The target was a hemerythrin-like metal-binding protein.

Target sequence: MALMVWNDKFSVGVKELDDHHKKLVALVNELHDAMKVGKTKEIMDDIIARLTDYTKFHFLAEEKYMVKYSYPQYTQHKLEHDKFTEKVLQFQKDLKDGKFAISMEIMTFLKDWLINHISGSDKKYGPFFNEHGLK

Starting binder sequence: SEEEKEEREDLAFLAELLGYDYQELKEKAKGKGAKVLARIFERRHKRLERMAKEGAPIEELMKEFRELKRVFERLEREVRRELQ

Predicted starting complex, target first:
């Protein structure tokens, strides 16, 4: 049973970025599934590293478009990205350092952040990007 | 209500995650105090699951979750003390 199920209401109106969001959802579900079955530290480290890398890739794609089109809320949006990236890098370090019993902290942060960011801040850029021809 | 449905789902998610973290603590629980707290945690976690299946009021589920979390925190302190 997936923790997060993609729903068309999460669409931001840009296919490339919707595809990125679907992949992020899948990675969060993969991490949850690994926790559920008690996968090894090596597997957990691999999943969080892949999530971290994909998140950075996705944020750069969004920010590239925001800079290209002079998105008025770019600075506020990038601040959200930077805060998320800092937190996920800390989780990655914590897991590598052997910190344990942090499943609740990690998963609540990831789930809550992704839902709020995609449905809030990301939804706002959709009409703006569409006006500039990005669909 | 939709708000109450979301609260029930959030609570179930939190209880599930707390259960995963508990299993990690349980593996490290060697002292008598920690083992007593582990048994208390398991009983309360099962009670919460049963209450949710039986449709208990959300406020009662939240009270039981707060007690469960309180026991978890005591267990965590005991286990971390043992590891020093």
């Amino acid at each position: 049973m997936a923790l997060m199920v993609w729903n068309d209401k999460f669409s931001v109106g840009v296919k490339e970025l919707d595809d990125h969001h679907k992949k992020l959802v899948a990675l969060v579900n993969e991490l949850h599934d690994a926790m559920k079955v008690g996968k090894t530290k090596e597997i957990m480290d691999d999943i969080i590293a892949r999530l971290t890398d994909y998140t950075k890739f996705h944020f750069l794609a969004e920010e590239k478009y925001m800079v290209k089109y002079s998105y008025p809320q770019y600075t506020q949006h990038k601040l959200e990205h930077d805060k998320f990236t800092e937190k996920v890098l800390q989780f990655q370090k914590d897991l590598k350092d052997g910190k344990f019993a942090i499943s609740m902290e990690i998963m609540t942060f990831l789930k809550d952040w992704l839902i709020n960011h995609i449905s809030g801040s990301d939804k706002k850029y959709g009409p703006f990007f569409n006006e500039h021809g990005l669909k | 209500s939709e708000e109450e449905k979301e609260e029930r789902e959030d609570l179930a998610f939190l209880a599930e995650l707390l259960g995963y973290d508990y299993q990690e603590l349980k593996e490290k629980a060697k002292g008598k105090g920690a083992k007593v707290l582990a048994r208390i945690f398991e009983r309360r976690h099962k009670r919460l699951e049963r209450m949710a299946k039986e449709g208990a009021p959300i406020e009662e589920l939240m009270k039981e979750f707060r007690e469960l979390k309180r026991v978890f925190e005591r267990l965590e302190r005991e286990v971390r003390r043992e590891l020093q």

All structures and binding outcomes below were predicted by computation, and none was measured.

## Mutant 1

L17R+E24D gave much weaker predicted binding than the parent sequence, with no reliable placement on the target. Binder L17 had rested against target M104 and M107, a nonpolar surface probably ill suited to arginine. Binder E24 had hydrogen-bonded to the target A101 backbone, which the shorter aspartate might not reach.

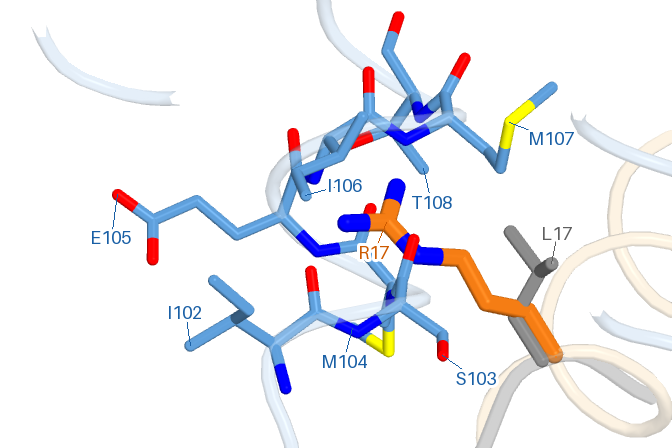
L17R, overlaid on the parent pose near target M104 and M107, with the old side chain gray, the new one orange and target residues blue. These views use one predicted model apiece and draw its polar contacts as dashes; a bond that most other predictions lack is treated as absent in the text.

## Mutant 2

L14I+L17W+K69R+R80K was a poorer predicted binder. Binder I14 still touched target M104, and W17 extended leucine's contacts to target H32, M35, K36 and S103. However, binder K80 lost target F100, E16 exchanged its hydrogen bond to target H32 for a salt bridge with target K36, and D21 lost its bond to the target I102 backbone. The bulky tryptophan may have disturbed its neighbors.

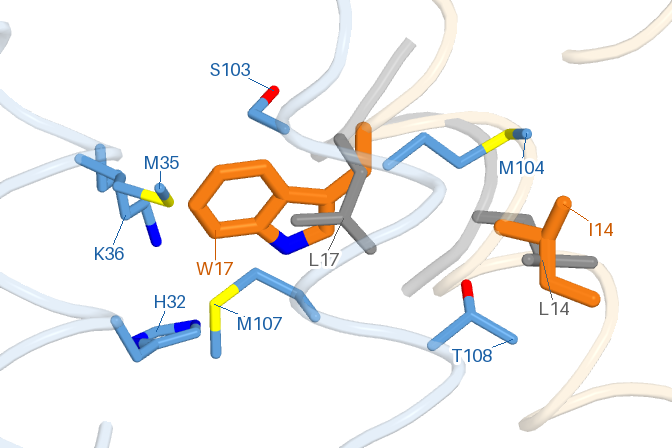
L17W and L14I beside target H32, M35, M104 and M107.

## Mutant 3

D10S+E16M+L25M+L83V was far inferior by the score and yielded no dependable complex. The substitutions removed the carboxylates that had paired binder D10 with target K111 and binder E16 with target H32. They also reshaped two leucines lying against target F100, so no single cause could be identified.

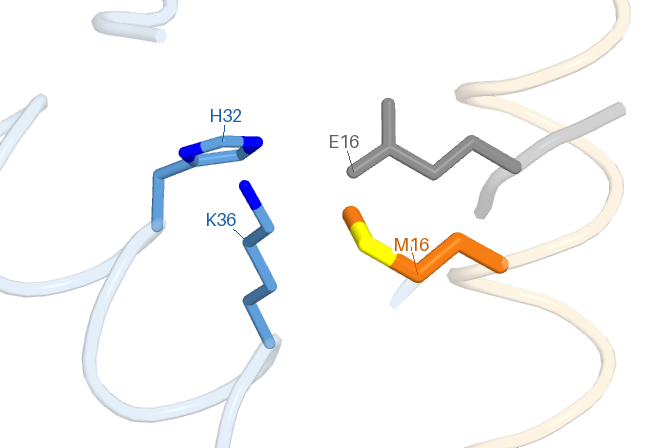
E16M near target H32 and K36.

## Mutant 4

With F13E+Y20N+D21N+K28D, predicted binding was much weaker, and the binder's position became uncertain. Binder F13 had covered target L3, M107 and K111, Y20 had lain against target M35 and K36, and K28 against target F100. Binder D21 had hydrogen-bonded to the target backbone from I102 to M104 and to the S103 side chain. A carboxylate suits exposed backbone NH groups, and neutral asparagine was probably a poorer partner.

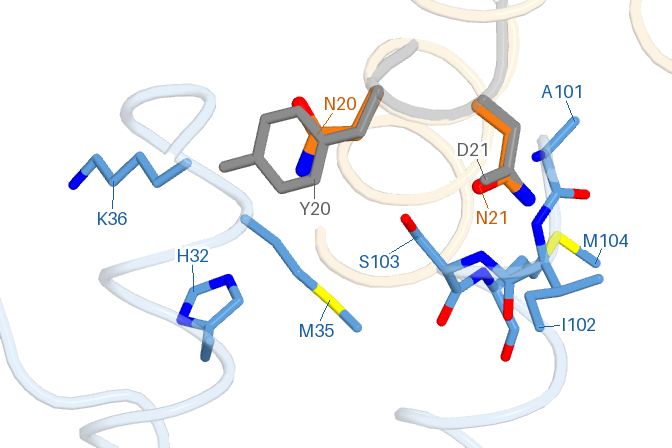
D21N and Y20N, overlaid on the parent pose near target M35, K36 and I102 to M104.

## Mutant 5

L17N+Y20F+L25F+K69L was a much poorer predicted binder, for which no credible pose emerged. Asparagine at binder position 17 offered a small polar group to target M104 and M107, while phenylalanine at 25 may have crowded target F100 and A101. Binder Y20 also lost its hydroxyl.

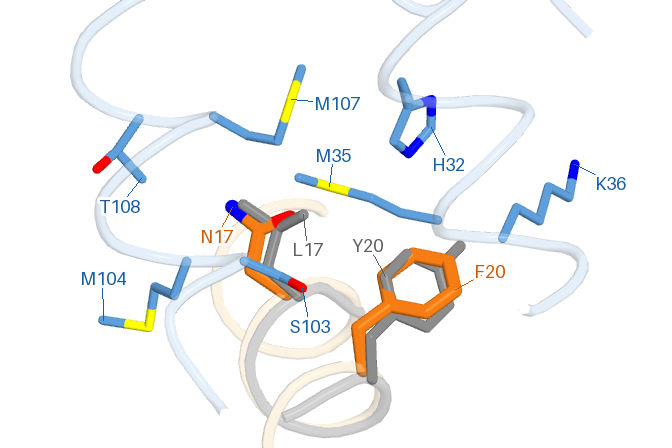
L17N and Y20F, overlaid on the parent pose near target H32, M35, M104 and M107.

## Mutant 6

L14Q+E16S+L17Y+L25V made predicted binding much weaker. Binder Y17 gained a hydrogen bond to target H32, but S16 lost the one glutamate had made. Binder Q14 only grazed target M104 and T108, V25 no longer reached target A101, and F13 moved off target M107 and K111. The looser packing probably outweighed the new bond.

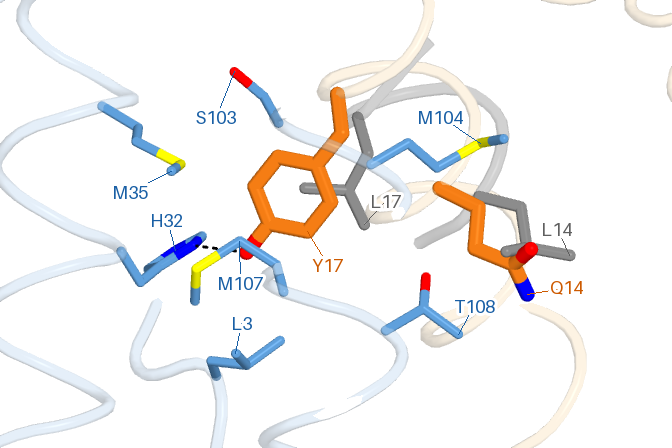
L17Y and L14Q beside target H32, M35, M104 and T108.

## Mutant 7

F13Y+L17E+D21E+E24W was far inferior by the score and could not be placed with confidence. Binder E17 would have brought a charge to target M104 and M107. The longer E21 may have misaligned the hydrogen bonds to target I102 through M104, and W24 removed the carboxylate beside target A101.

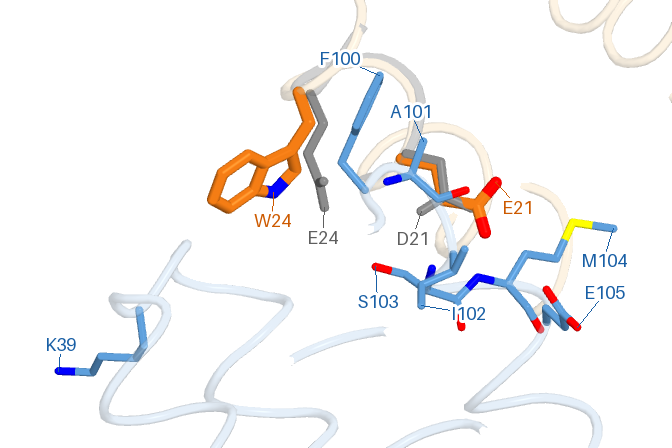
E24W and D21E, overlaid on the parent pose near target F100 to M104.

## Mutant 8

D10S+F65W gave stronger predicted binding and became the parent sequence. Binder F65, on the third helix, had made no lasting contact, whereas the larger W65 reached target M104. Binder S10 gave up the salt bridge to target K111, and F13 lost target M107. Covering the methionine with an aromatic ring plausibly outweighed these losses, although neither substitution was tested alone.

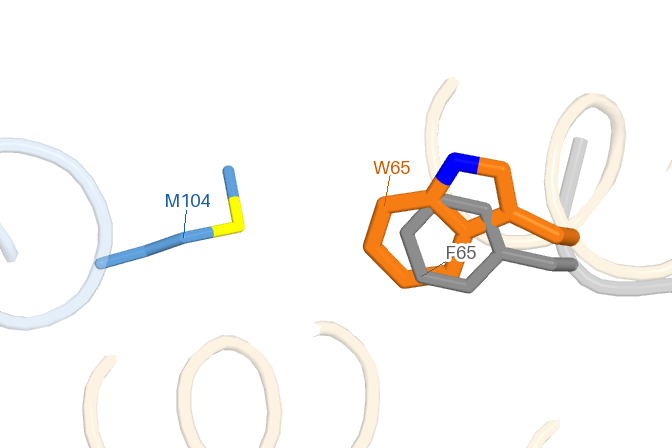
F65W beside target M104.

## Mutant 9

L17F+E27Q was a poorer predicted binder than the new parent sequence. Binder F17 kept target M104 and M107 and added L3, H32, M35 and S103, while position 27 stayed away from the interface. Binder F13 also gained target M107 and T108. These broader contacts did not explain the decline.

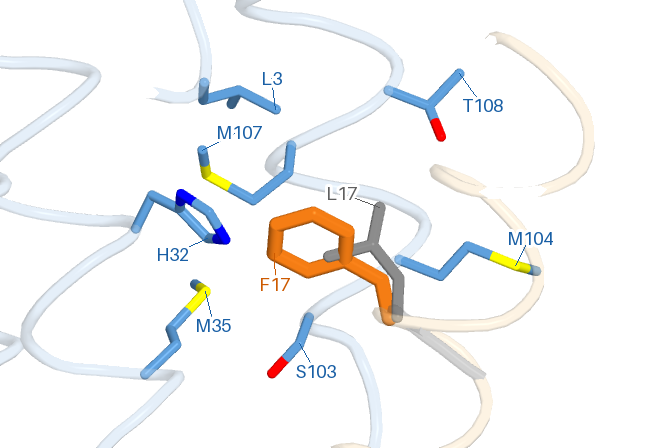
L17F among target L3, H32, M35, M104 and M107.

## Mutant 10

For E16F+L83P, predicted binding was much weaker, and no trustworthy pose was found. Phenylalanine could not reproduce the hydrogen bond from binder E16 to target H32. Proline replaced a leucine that had touched target F100 and may have distorted the end of the binder's third helix.

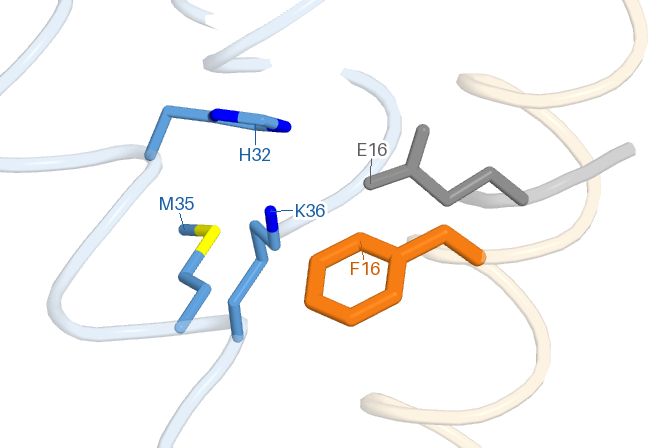
E16F near target H32, M35 and K36.

## Mutant 11

L18A+D21S+E24R+K28Y was a much poorer predicted binder with an unresolved position. Alanine shortened binder L18, which had touched target M104, and tyrosine replaced K28 beside target F100. Binder D21 and E24 both lost their carboxylates, probably undoing the hydrogen bonds along the target backbone from A101 to M104.

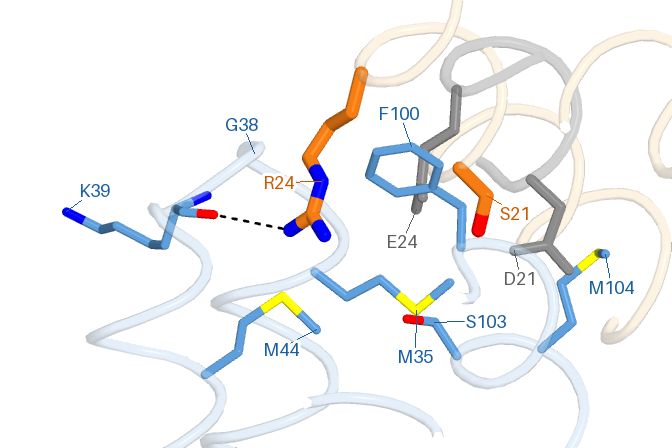
D21S and E24R near target K39, F100, S103 and M104.

## Mutant 12

E7A+L14K+E76K+R80K was superior by the score and was carried forward. Binder K14 kept leucine's contact with target M104 and added T108, presumably through its long aliphatic stem. Binder K76 formed a hydrogen bond to the target A101 backbone, where glutamate had made no stable contact. Binder K80 lost arginine's bond to the target F100 backbone and only brushed that residue, but V79 now met F100. Position 7 remained outside the interface. The new lysine contacts may together have accounted for the gain.

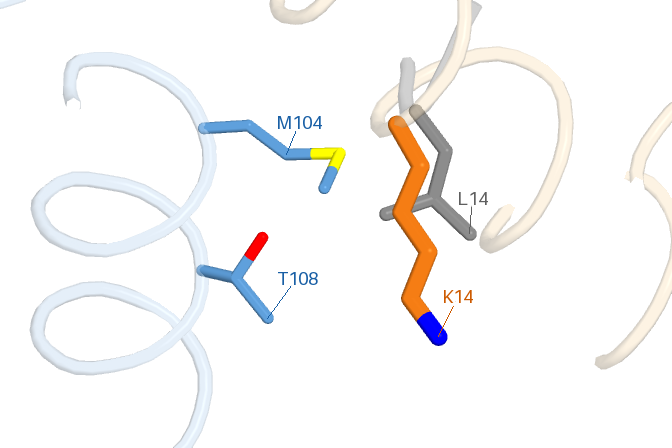
L14K beside target M104 and T108.

## Mutant 13

E16V+L17M+L18D+D21Y led to much weaker predicted binding and no convincing complex. Binder D18 put a charge where leucine had met target M104, and Y21 put a bulky ring where aspartate had bonded to the target backbone. Binder V16 could not hydrogen-bond to target H32. Any effect of the milder L17M was obscured.

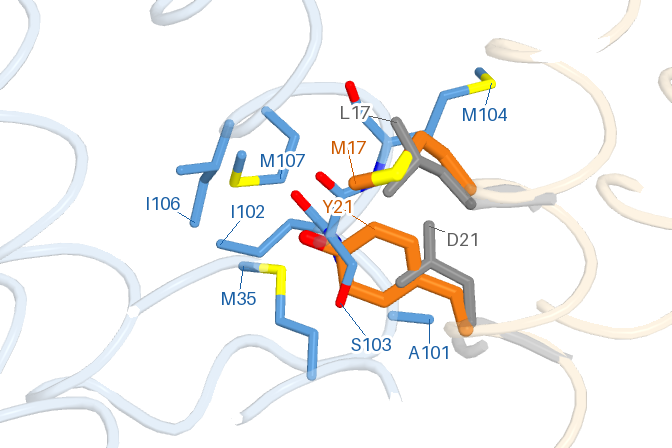
D21Y and L17M, overlaid on the parent pose near target I102, S103, M104 and M107.

## Mutant 14

L17Y+L25W+K28M+K76F was far inferior by the score. The binder shifted, with W25 and M28 leaving target F100 while F76 and other third-helix residues settled against it. Binder Y17 hydrogen-bonded to target H32, but E16 lost that partner, D21 lost target I102, and position 76 lost its bond to target A101. Tryptophan may have been too large for the space that L25 had filled.

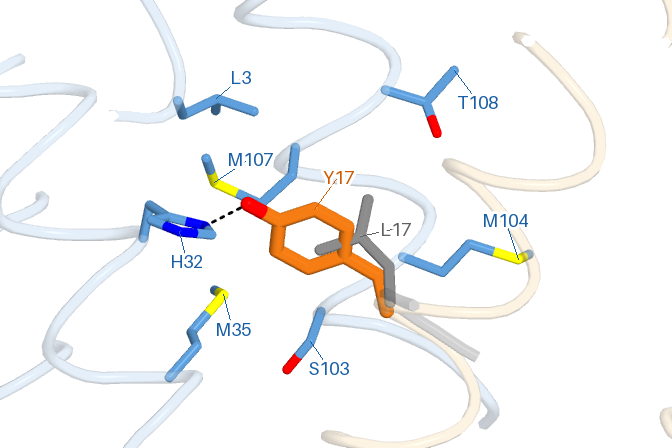
L17Y among target H32, M35, S103, M104 and M107.

## Mutant 15

F13D+L17F+E64A+K69Y was a better predicted binder and became the parent sequence. Binder D13 formed a salt bridge with target K111, while F17 took over phenylalanine 13's contacts with target L3 and T108, kept M104 and M107, and added H32. Binder Y69 lay against target M104, as lysine had, and position 64 stayed clear of the target. Binder Y20 gained a hydrogen bond to target H32.

L17F had accompanied weaker predicted binding in mutant 9, where F13 was present. Removing that neighboring ring may have made room for F17, although the two mutants also differed elsewhere.

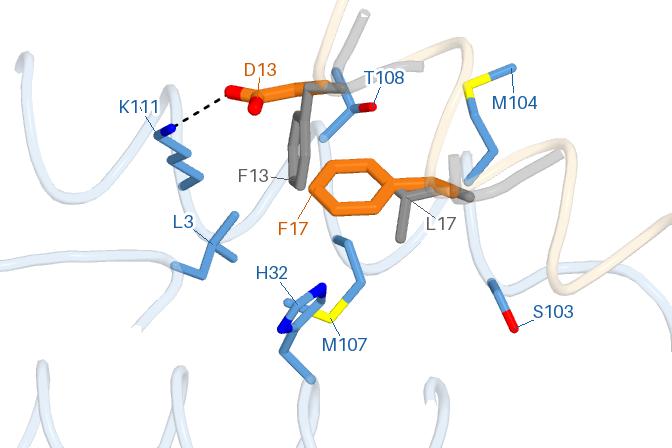
L17F and F13D beside target L3, H32, M107, T108 and K111.

## Mutant 16

Predicted binding was much weaker with L25F+K28R+Y69L+F72L, and the pose was no longer well defined. Binder positions 25 and 28 both grew larger beside target F100, possibly crowding it. The third helix also lost two aromatic rings, Y69 against target M104 and F72 at the edge of target A101.

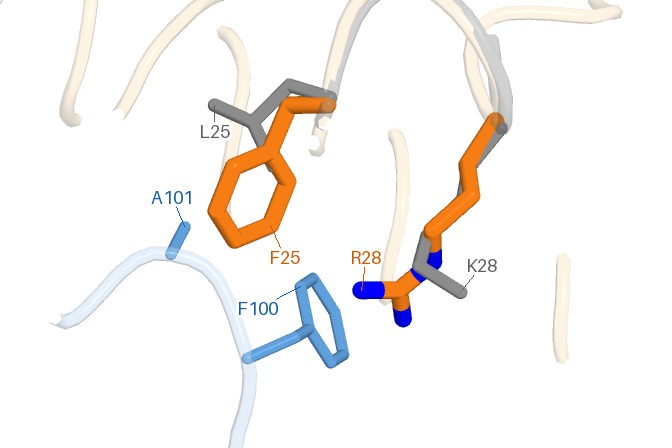
L25F and K28R, overlaid on the parent pose near target F100 and A101.

## Mutant 17

K26R+E73R left predicted binding essentially unchanged, and the parent sequence was retained. Neither binder position made a persistent target contact before or after substitution. Binder K76 gained a hydrogen bond to the target F100 backbone without evident benefit.

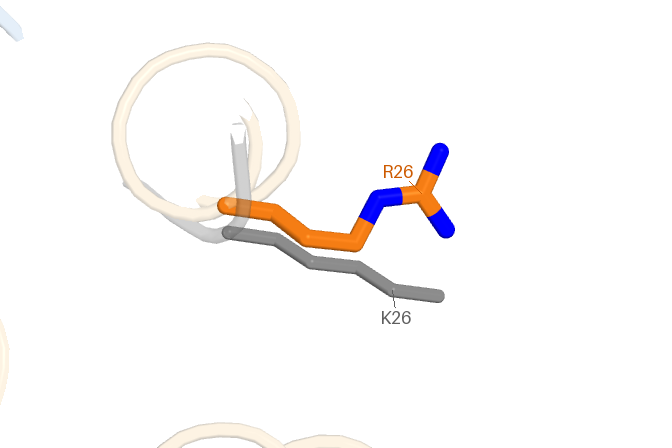
K26R, with no target residue close enough to be drawn.

## Final design and target preferences

Mutant 15 was the best design, a far better predicted binder than the starting sequence, with a confidently modelled interface. It carried E7A+D10S+F13D+L14K+L17F+E64A+F65W+K69Y+E76K+R80K.

Final binder sequence: SEEEKEARESLADKAEFLGYDYQELKEKAKGKGAKVLARIFERRHKRLERMAKEGAPIEELMKAWRELYRVFERLKREVKRELQ

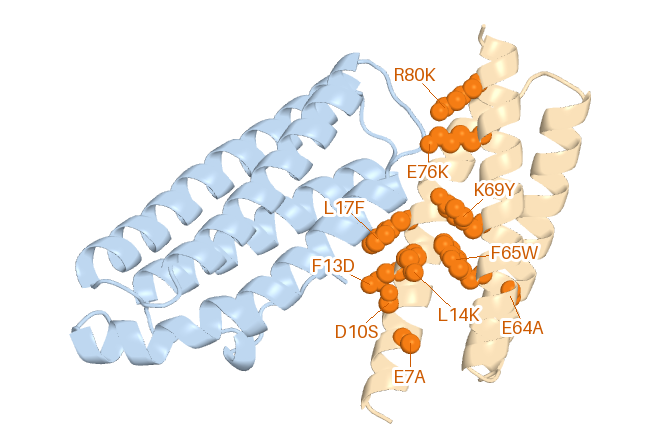
The final complex, with the target pale blue, the binder pale orange and side chains that differ from the start as orange spheres.

The predictions favored nonpolar cover for target M104, supplied by binder F17, L18, W65, Y69 and probably the stem of K14, with F17 also spanning target L3, H32, M107 and T108. Around target F100, they favored a leucine at binder position 25, supported by K28, V79, K80 and L83.

The favored polar contacts were aspartate at binder position 21 for the target backbone from I102 to M104, E24 and K76 for the target A101 backbone, E16 and Y20 for target H32, and D13 for target K111.

Because substitutions were always combined, individual effects remained inferences. Still, every mutant that altered binder E16, L18, Y20, D21, E24, L25, K28 or L83 was a much poorer predicted binder. The predictions also argued against charged or polar side chains at position 17, and against a large ring there while F13 remained. Additional contacts alone did not ensure stronger predicted binding.